Designing a minibinder against GldD

This site on GldD, a gliding motility-associated lipoprotein from Maribacter, posed a mixed chemical problem. Acidic and hydroxyl-bearing side chains on its strands needed polar partners, while an adjoining helix offered a largely nonpolar surface. A binder had to cover the greasy patch without leaving nearby charges buried and unpaired.

Target sequence: MKKFTLLFVLILSSCLSEDKIDASKYPILTTVKEVSDIYEVNLDLSGKSETCSVHKYFDGSVELEYTYDLIDTDRYTPLYYSIIISKERSVREAKKAYQLTNGAYDIVTSSFGQGTEEVKNINLPGDDNFYAIRTYDGEPNGVLLTIRHGKYIYNLITSGIYTDDHSFIKEVILPEIENLKKFSIVE

Starting binder, 66 residues: SRLVRRAISIVIKLFHGWYSYALRKVDKNADDDDDDEKERKREKILEEQELFRTAAIRKILELVEQ

Predicted structure:
Amino acid sequence: MKKFTLLFVLILSSCLSEDKIDASKYPILTTVKEVSDIYEVNLDLSGKSETCSVHKYFDGSVELEYTYDLIDTDRYTPLYYSIIISKERSVREAKKAYQLTNGAYDIVTSSFGQGTEEVKNINLPGDDNFYAIRTYDGEPNGVLLTIRHGKYIYNLITSGIYTDDHSFIKEVILPEIENLKKFSIVE
Amino acid sequence: SRLVRRAISIVIKLFHGWYSYALRKVDKNADDDDDDEKERKREKILEEQELFRTAAIRKILELVEQ
């Protein structure tokens, strides 16, 4: 079982290439530095905790992934911040990817004290959208945001970063996403 | 299968850090537990993690087949 699971994960990694890139070149990426400056939170901004890369796949899709990960801290709960932006090869494939992303959320909500609380009273852009507050042991502790527009999917996952009044999404994240019409993923 | 990779990546990100958090709770609540009790609780968490991985893989495959 363990060997099969590891082999299965390796086979499913259909990445043709992965390039490390500079997140500051992509305005749609709201970096943890920008979040830290806005909320005056003291985050470890060393290069060890932050990565940004472009993944190209055999099916022709492209994915820009930005991740901040501070799991090796004395923090009681994890601090994690991830933005994934993909261009699927067609609108049909993007719809499938959107549905699969939201379906994956359901897998986690039944395990290990994790949950989600969907937020429906926020005006969100895109052809399809989903926003929820993540909970750990019943307490709010992060967000899920998925937006599909045409062939593009924007996905934000956080642990340890959220606001009760939704200002993080409304005032920090959504302004960057509102310009999706000007969005371009570097090939 | 890129769709499967996406689903696995999302599950991994959502599960990120929970394992360490669960283990810290065993240590934090350890004042009343002897060493055998702590080890039993850790073993249970590891077993639950493996069951979760197996169930997540199965569910992802079901979602992709739809």

The binder's first helix supplied most of the interface, and its second leaned against the target helix and the loop after it. All structures and effects described here came from calculation, with none measured at the bench. Each candidate introduced substitutions into the baseline, the best binder up to that point.

1. H16K with G17P came out ahead in the prediction. Binder His16 had hydrogen-bonded to target Asp69, and lysine made this a salt bridge, a pairing of opposite charges. Binder Gly17 had only grazed target Pro78, whereas the proline ring rested against target Ile71, Tyr80 and Ser159. Either charge pairing or fuller packing could explain the gain, and both substitutions entered the baseline.

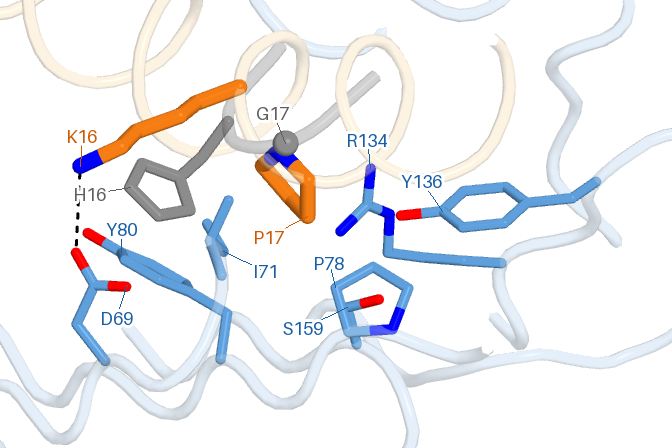
H16K and G17P near target Asp69, Ile71 and Tyr80, with old side chains gray, new ones orange and target residues blue. Only one of the repeated predictions is pictured each time, with dashes for its possible hydrogen bonds; some don't hold up in repeat predictions, and the text doesn't count them.

2. R2Y, A7V and F15W gave a poorer predicted binder. Binder Arg2 had bonded to target Glu88 and Ser61, while tyrosine merely lay against target Asp59. Binder Val7 met target Leu100 as alanine had, and binder Trp15 stayed peripheral. The lost charge was a plausible cause, though not isolated, and the baseline stood.

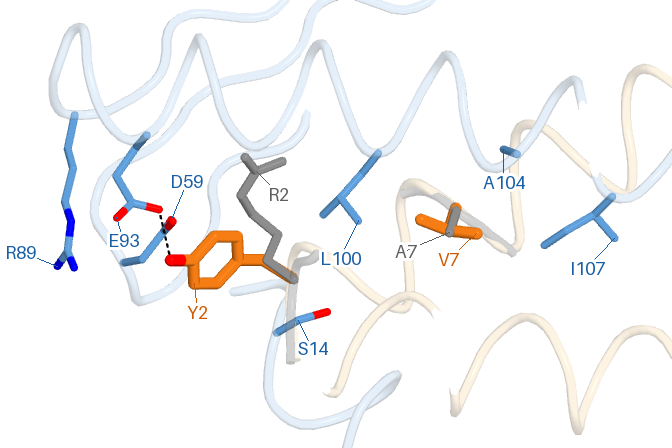
R2Y and A7V beside target Asp59, Glu93 and Leu100.

3. With L14F and I60F, computed binding went down sharply, and both were dropped. Binder Leu14 had nestled among target Tyr105, Val108, Arg134 and Ile157, while Ile60, on the binder's second helix, scarcely reached target Ile107. The candidate could not be placed reliably on the target, so crowding by the ring at binder position 14 remained a conjecture.

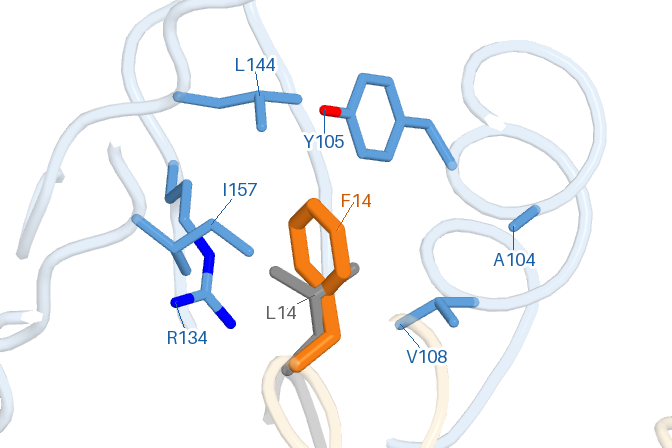
L14F with target Tyr105, Val108, Arg134 and Ile157.

4. R2K, W18Y and K28F together were predicted to be harmless but no improvement, leaving the baseline unchanged. Binder Lys2 preserved the bonds to target Ser61 and Glu88, and binder Phe28 lay on target Tyr76 as lysine had. Binder Tyr18 gave up tryptophan's hydrogen bond to the target Phe112 backbone and formed one to target Asn141.

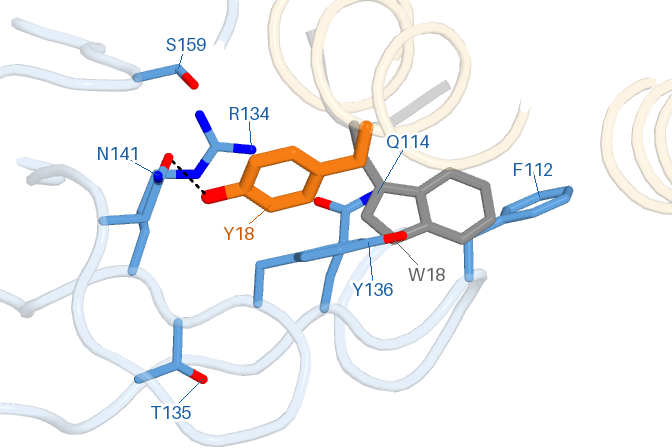
W18Y among target Phe112, Gln114, Tyr136 and Asn141.

5. W18Y alone underperformed in silico and was not kept. Tyrosine still touched target Gln114 and Tyr136 but lost both packing and hydrogen bonding with target Phe112, suggesting that the larger indole ring spanned this spot better. The comparison also implied that R2K and K28F, as a pair, had offset a cost in candidate 4.

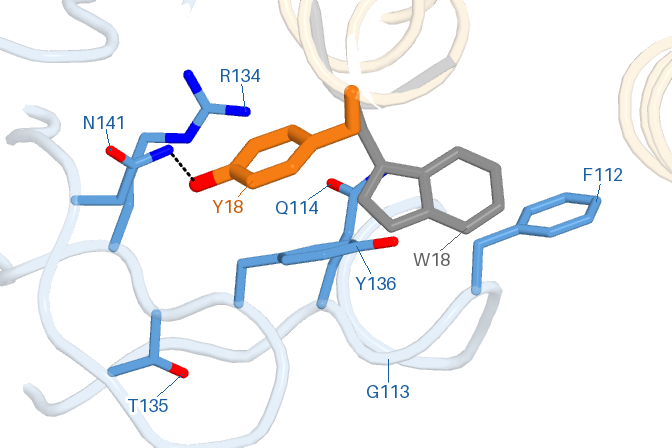
W18Y beside target Phe112, Gly113, Gln114 and Tyr136.

6. I12A and L51V left computed binding about level and were not adopted. Neither isoleucine nor alanine at binder position 12 had a consistent target partner, and binder Val51 lost only leucine's glancing touch on target Phe112. Trimming side chains so loosely engaged apparently cost little.

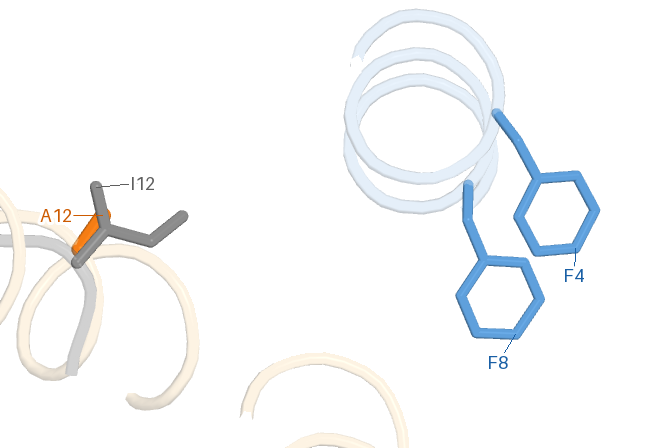
I12A with target Phe4 and Phe8.

7. L14Q came out behind in the prediction, so leucine stayed. Glutamine kept contact with target Tyr105 and Val108, along with the main-chain hydrogen bond to target Arg134, but exchanged target Ile157 for Leu144. Burying an amide means stripping water from it, and these mostly nonpolar neighbors probably offered little in return.

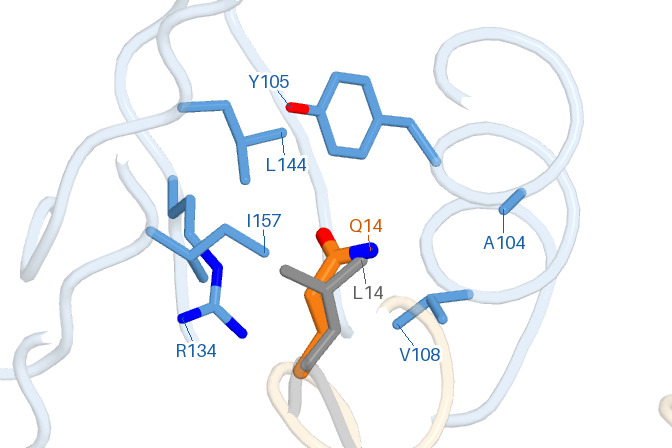
L14Q among target Tyr105, Val108, Leu144 and Ile157.

8. K13Y with L14K was predicted to be harmful and was set aside. Binder Lys13 had paired with target Glu65 and hydrogen-bonded to target Tyr80 and Ser82, whereas tyrosine found no lasting partner. The new binder Lys14 reached target Ser82 but not Glu65, and binder Arg5 lost its hold on target Tyr57 and Glu63. Shifting the charge one residue along evidently failed to rebuild the polar network.

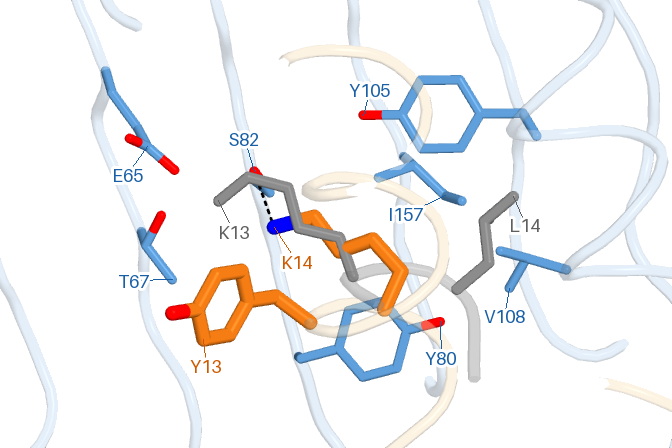
K13Y and L14K near target Glu65, Tyr80, Ser82 and Tyr105.

9. R5K made no appreciable difference in the prediction. Like arginine, binder Lys5 hydrogen-bonded to target Tyr57 and formed a salt bridge with target Glu63. Either positive side chain seemed adequate, and the baseline retained arginine.

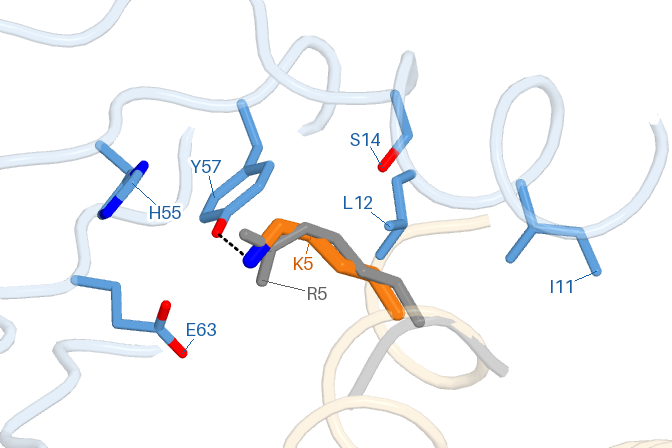
R5K beside target Leu12, Tyr57 and Glu63.

10. I10Y with E48F made a far poorer predicted binder, and neither was retained. Binder Ile10 had fitted against target Ala104, Tyr105 and Ile157. Tyrosine reached target Ile84 and hydrogen-bonded to target Asn155, but binder Arg6 and Lys13 lost their respective bonds to target Thr101 and Ser82. Binder position 48 stayed on target Phe112. Bulk at binder position 10 may have disturbed its neighbors, although E48F could have contributed.

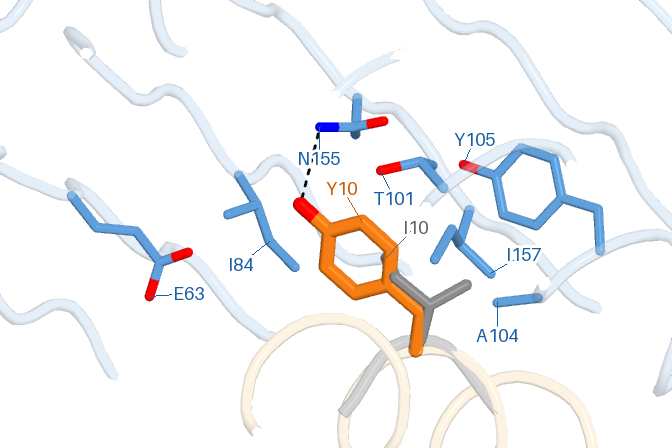
I10Y among target Ile84, Thr101, Tyr105 and Asn155.

11. R24P sent computed binding steeply down and was discarded. Binder Arg24 had hydrogen-bonded to the backbone of target loop residues Ile71, Thr73 and Arg75. Proline cannot donate such bonds and tends to disrupt the middle of a helix. Either effect might have mattered, but there was no dependable model of the complex to distinguish them.

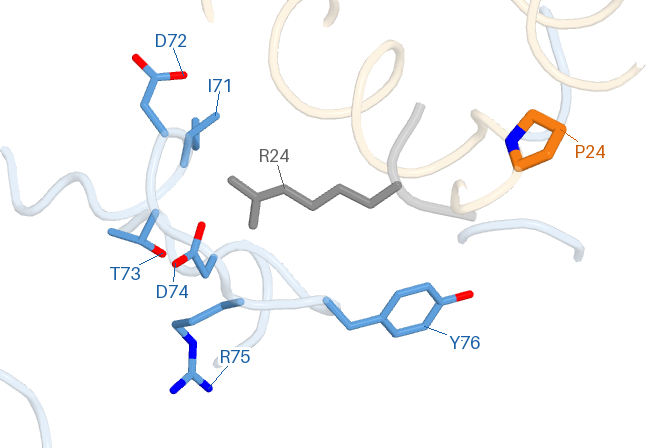
R24P laid onto the earlier design's pose, beside target Ile71, Thr73 and Arg75.

12. V11I, L14I and W18Q underperformed in silico, and the baseline held. Binder position 11 shifted from target Val108 to Ala104 and Ile107. Binder Ile14 stayed against target Tyr105 and Val108 but lost Ile157, and binder Gln18 let go of target Phe112. That last loss echoed candidate 5, though the decline could not be assigned to one substitution.

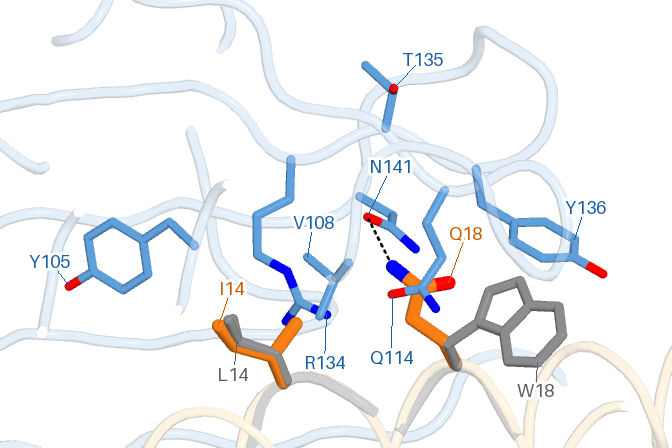
L14I and W18Q with target Tyr105, Val108, Gln114 and Tyr136.

13. R2K, L3W and K28F outperformed the baseline in silico, and all were carried forward. Binder Lys2 kept the salt bridge to target Glu88 and added one to target Asp59. Binder Trp3 covered target Lys96 as well as leucine's former partners, Ala97 and Leu100, while binder Phe28 set an aromatic ring where lysine had met target Tyr76. Better charge pairing and broader packing were both plausible contributors.

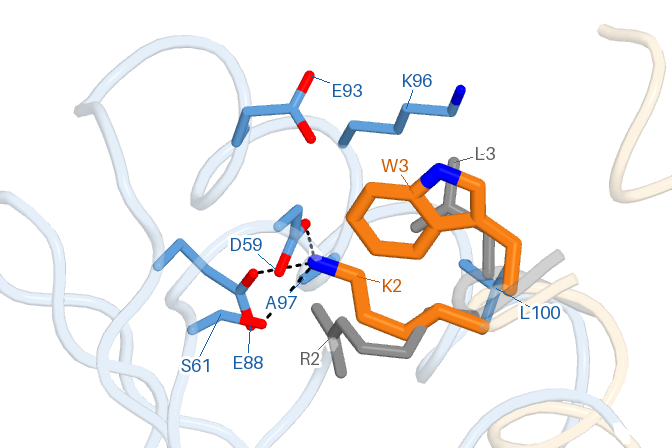
R2K and L3W near target Asp59, Glu88, Lys96 and Leu100.

14. L14V was predicted to be helpful and joined the baseline. Valine retained the packing against target Tyr105, Val108 and Ile157. It no longer pressed on target Arg134, although its main chain still bonded to that residue. Elsewhere, binder Lys2 gained a salt bridge to target Glu93, and binder Val11 reached target Ala104. A shorter nonpolar side chain may have let the helix settle more comfortably.

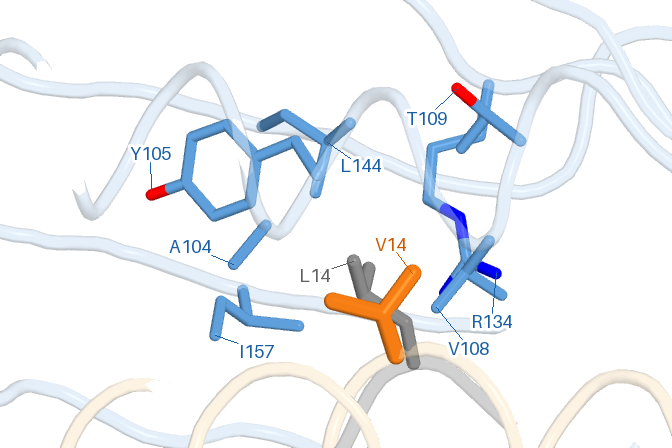
L14V among target Tyr105, Val108, Arg134 and Ile157.

15. A7T, W18Y and K59D came out behind in the prediction and were left out. Binder Thr7 only skimmed target Leu100, where alanine had sat snugly. Binder Tyr18 traded target Phe112 for hydrogen bonds to target Arg134 and the Thr135 backbone, and binder Asp59 touched target Ile107 as lysine had. The new bonds apparently did not repay the combined losses.

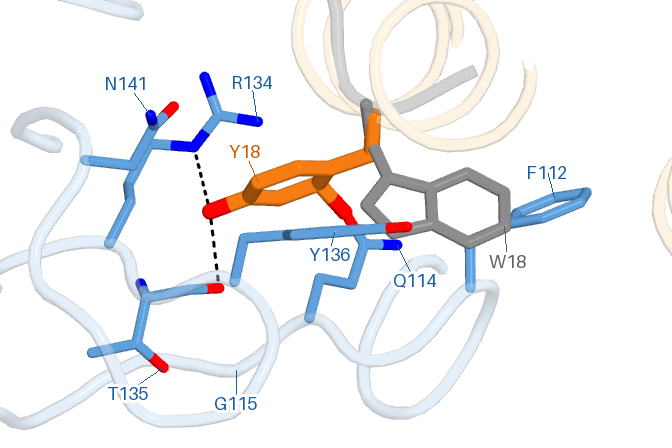
W18Y with target Phe112, Arg134, Thr135 and Tyr136.

16. With R5E, A7T and W18Y, computed binding went down, and the baseline was kept. Binder Glu5 abandoned arginine's partners, target His55, Tyr57 and Glu63, for target Ser13 and Ser14, as repulsion from Glu63 might encourage. Binder Thr7 again loosened from target Leu100. This time binder Tyr18 kept the bond to the target Phe112 backbone, so losing it could not explain this result.

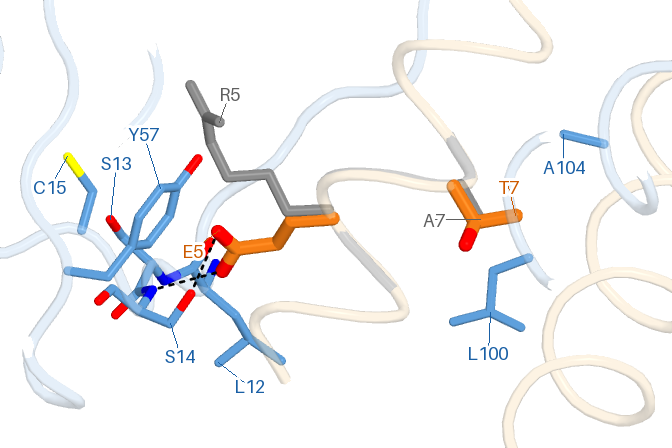
R5E and A7T beside target Ser13, Ser14, Tyr57 and Leu100.

17. S20G yielded a poorer predicted binder, so serine remained. Binder Ser20 had rested on target Pro78, whereas glycine made only faint contact with target Pro78 and Ile71. Lost packing, glycine's weak tendency to form helices, or both may have been responsible.

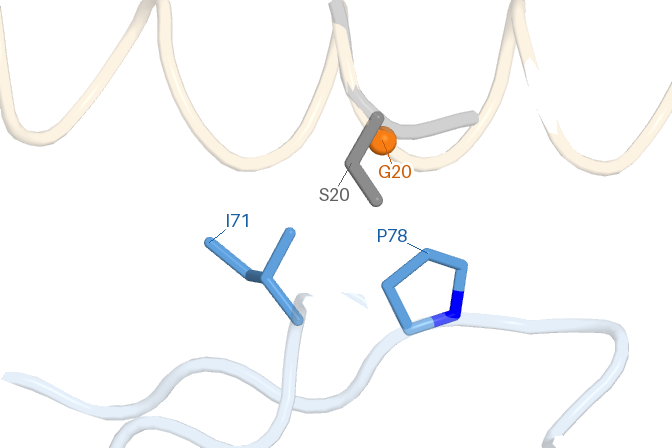
S20G near target Ile71 and Pro78.

The best design overall was candidate 14, which carried R2K, L3W, L14V, H16K, G17P and K28F. It was a far better predicted binder than the start, and its interface was modelled with confidence.

Final sequence: SKWVRRAISIVIKVFKPWYSYALRKVDFNADDDDDDEKERKREKILEEQELFRTAAIRKILELVEQ

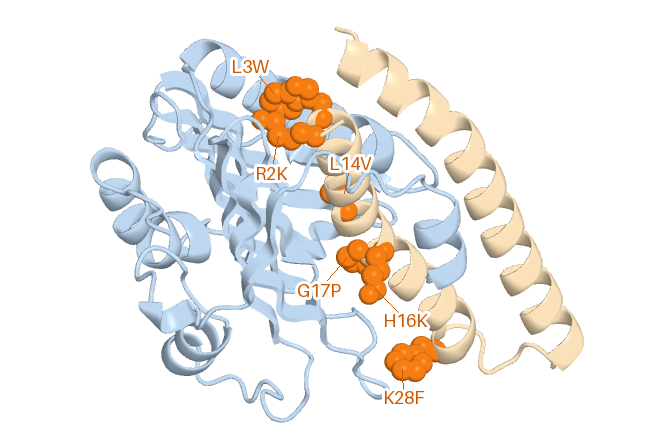
The whole final complex, with the target pale blue, the binder pale orange and side chains that differ from the start as orange spheres.

The predictions favored a binder helix that met the target's acids with positive side chains: Lys2 at target Asp59, Glu88 and Glu93, arginine or lysine at position 5 at target Glu63, Arg6 at target Glu63 and Glu88, Lys13 at target Glu65, and Lys16 at target Asp69. Binder Arg24 added hydrogen bonding to a target loop's backbone.

Against the target helix, the favored binder side chains were compact and nonpolar: Ala7, Ile10, Val11 and, on the most direct evidence, Val14. Binder Pro17 and Ser20 supplied close packing farther along. Large rings fitted on either side of this core, with binder Trp3 on target Leu100, Trp18 between target Phe112 and Tyr136, and Phe28 on target Tyr76.

The predictions disfavored glutamine at binder position 14, tyrosine at 18, glycine at 20 and especially proline at 24. Less certainly, because those substitutions came in groups, they also argued against aromatic bulk at binder positions 10 and 14 and against removing the positive charge at 2, 5 or 13.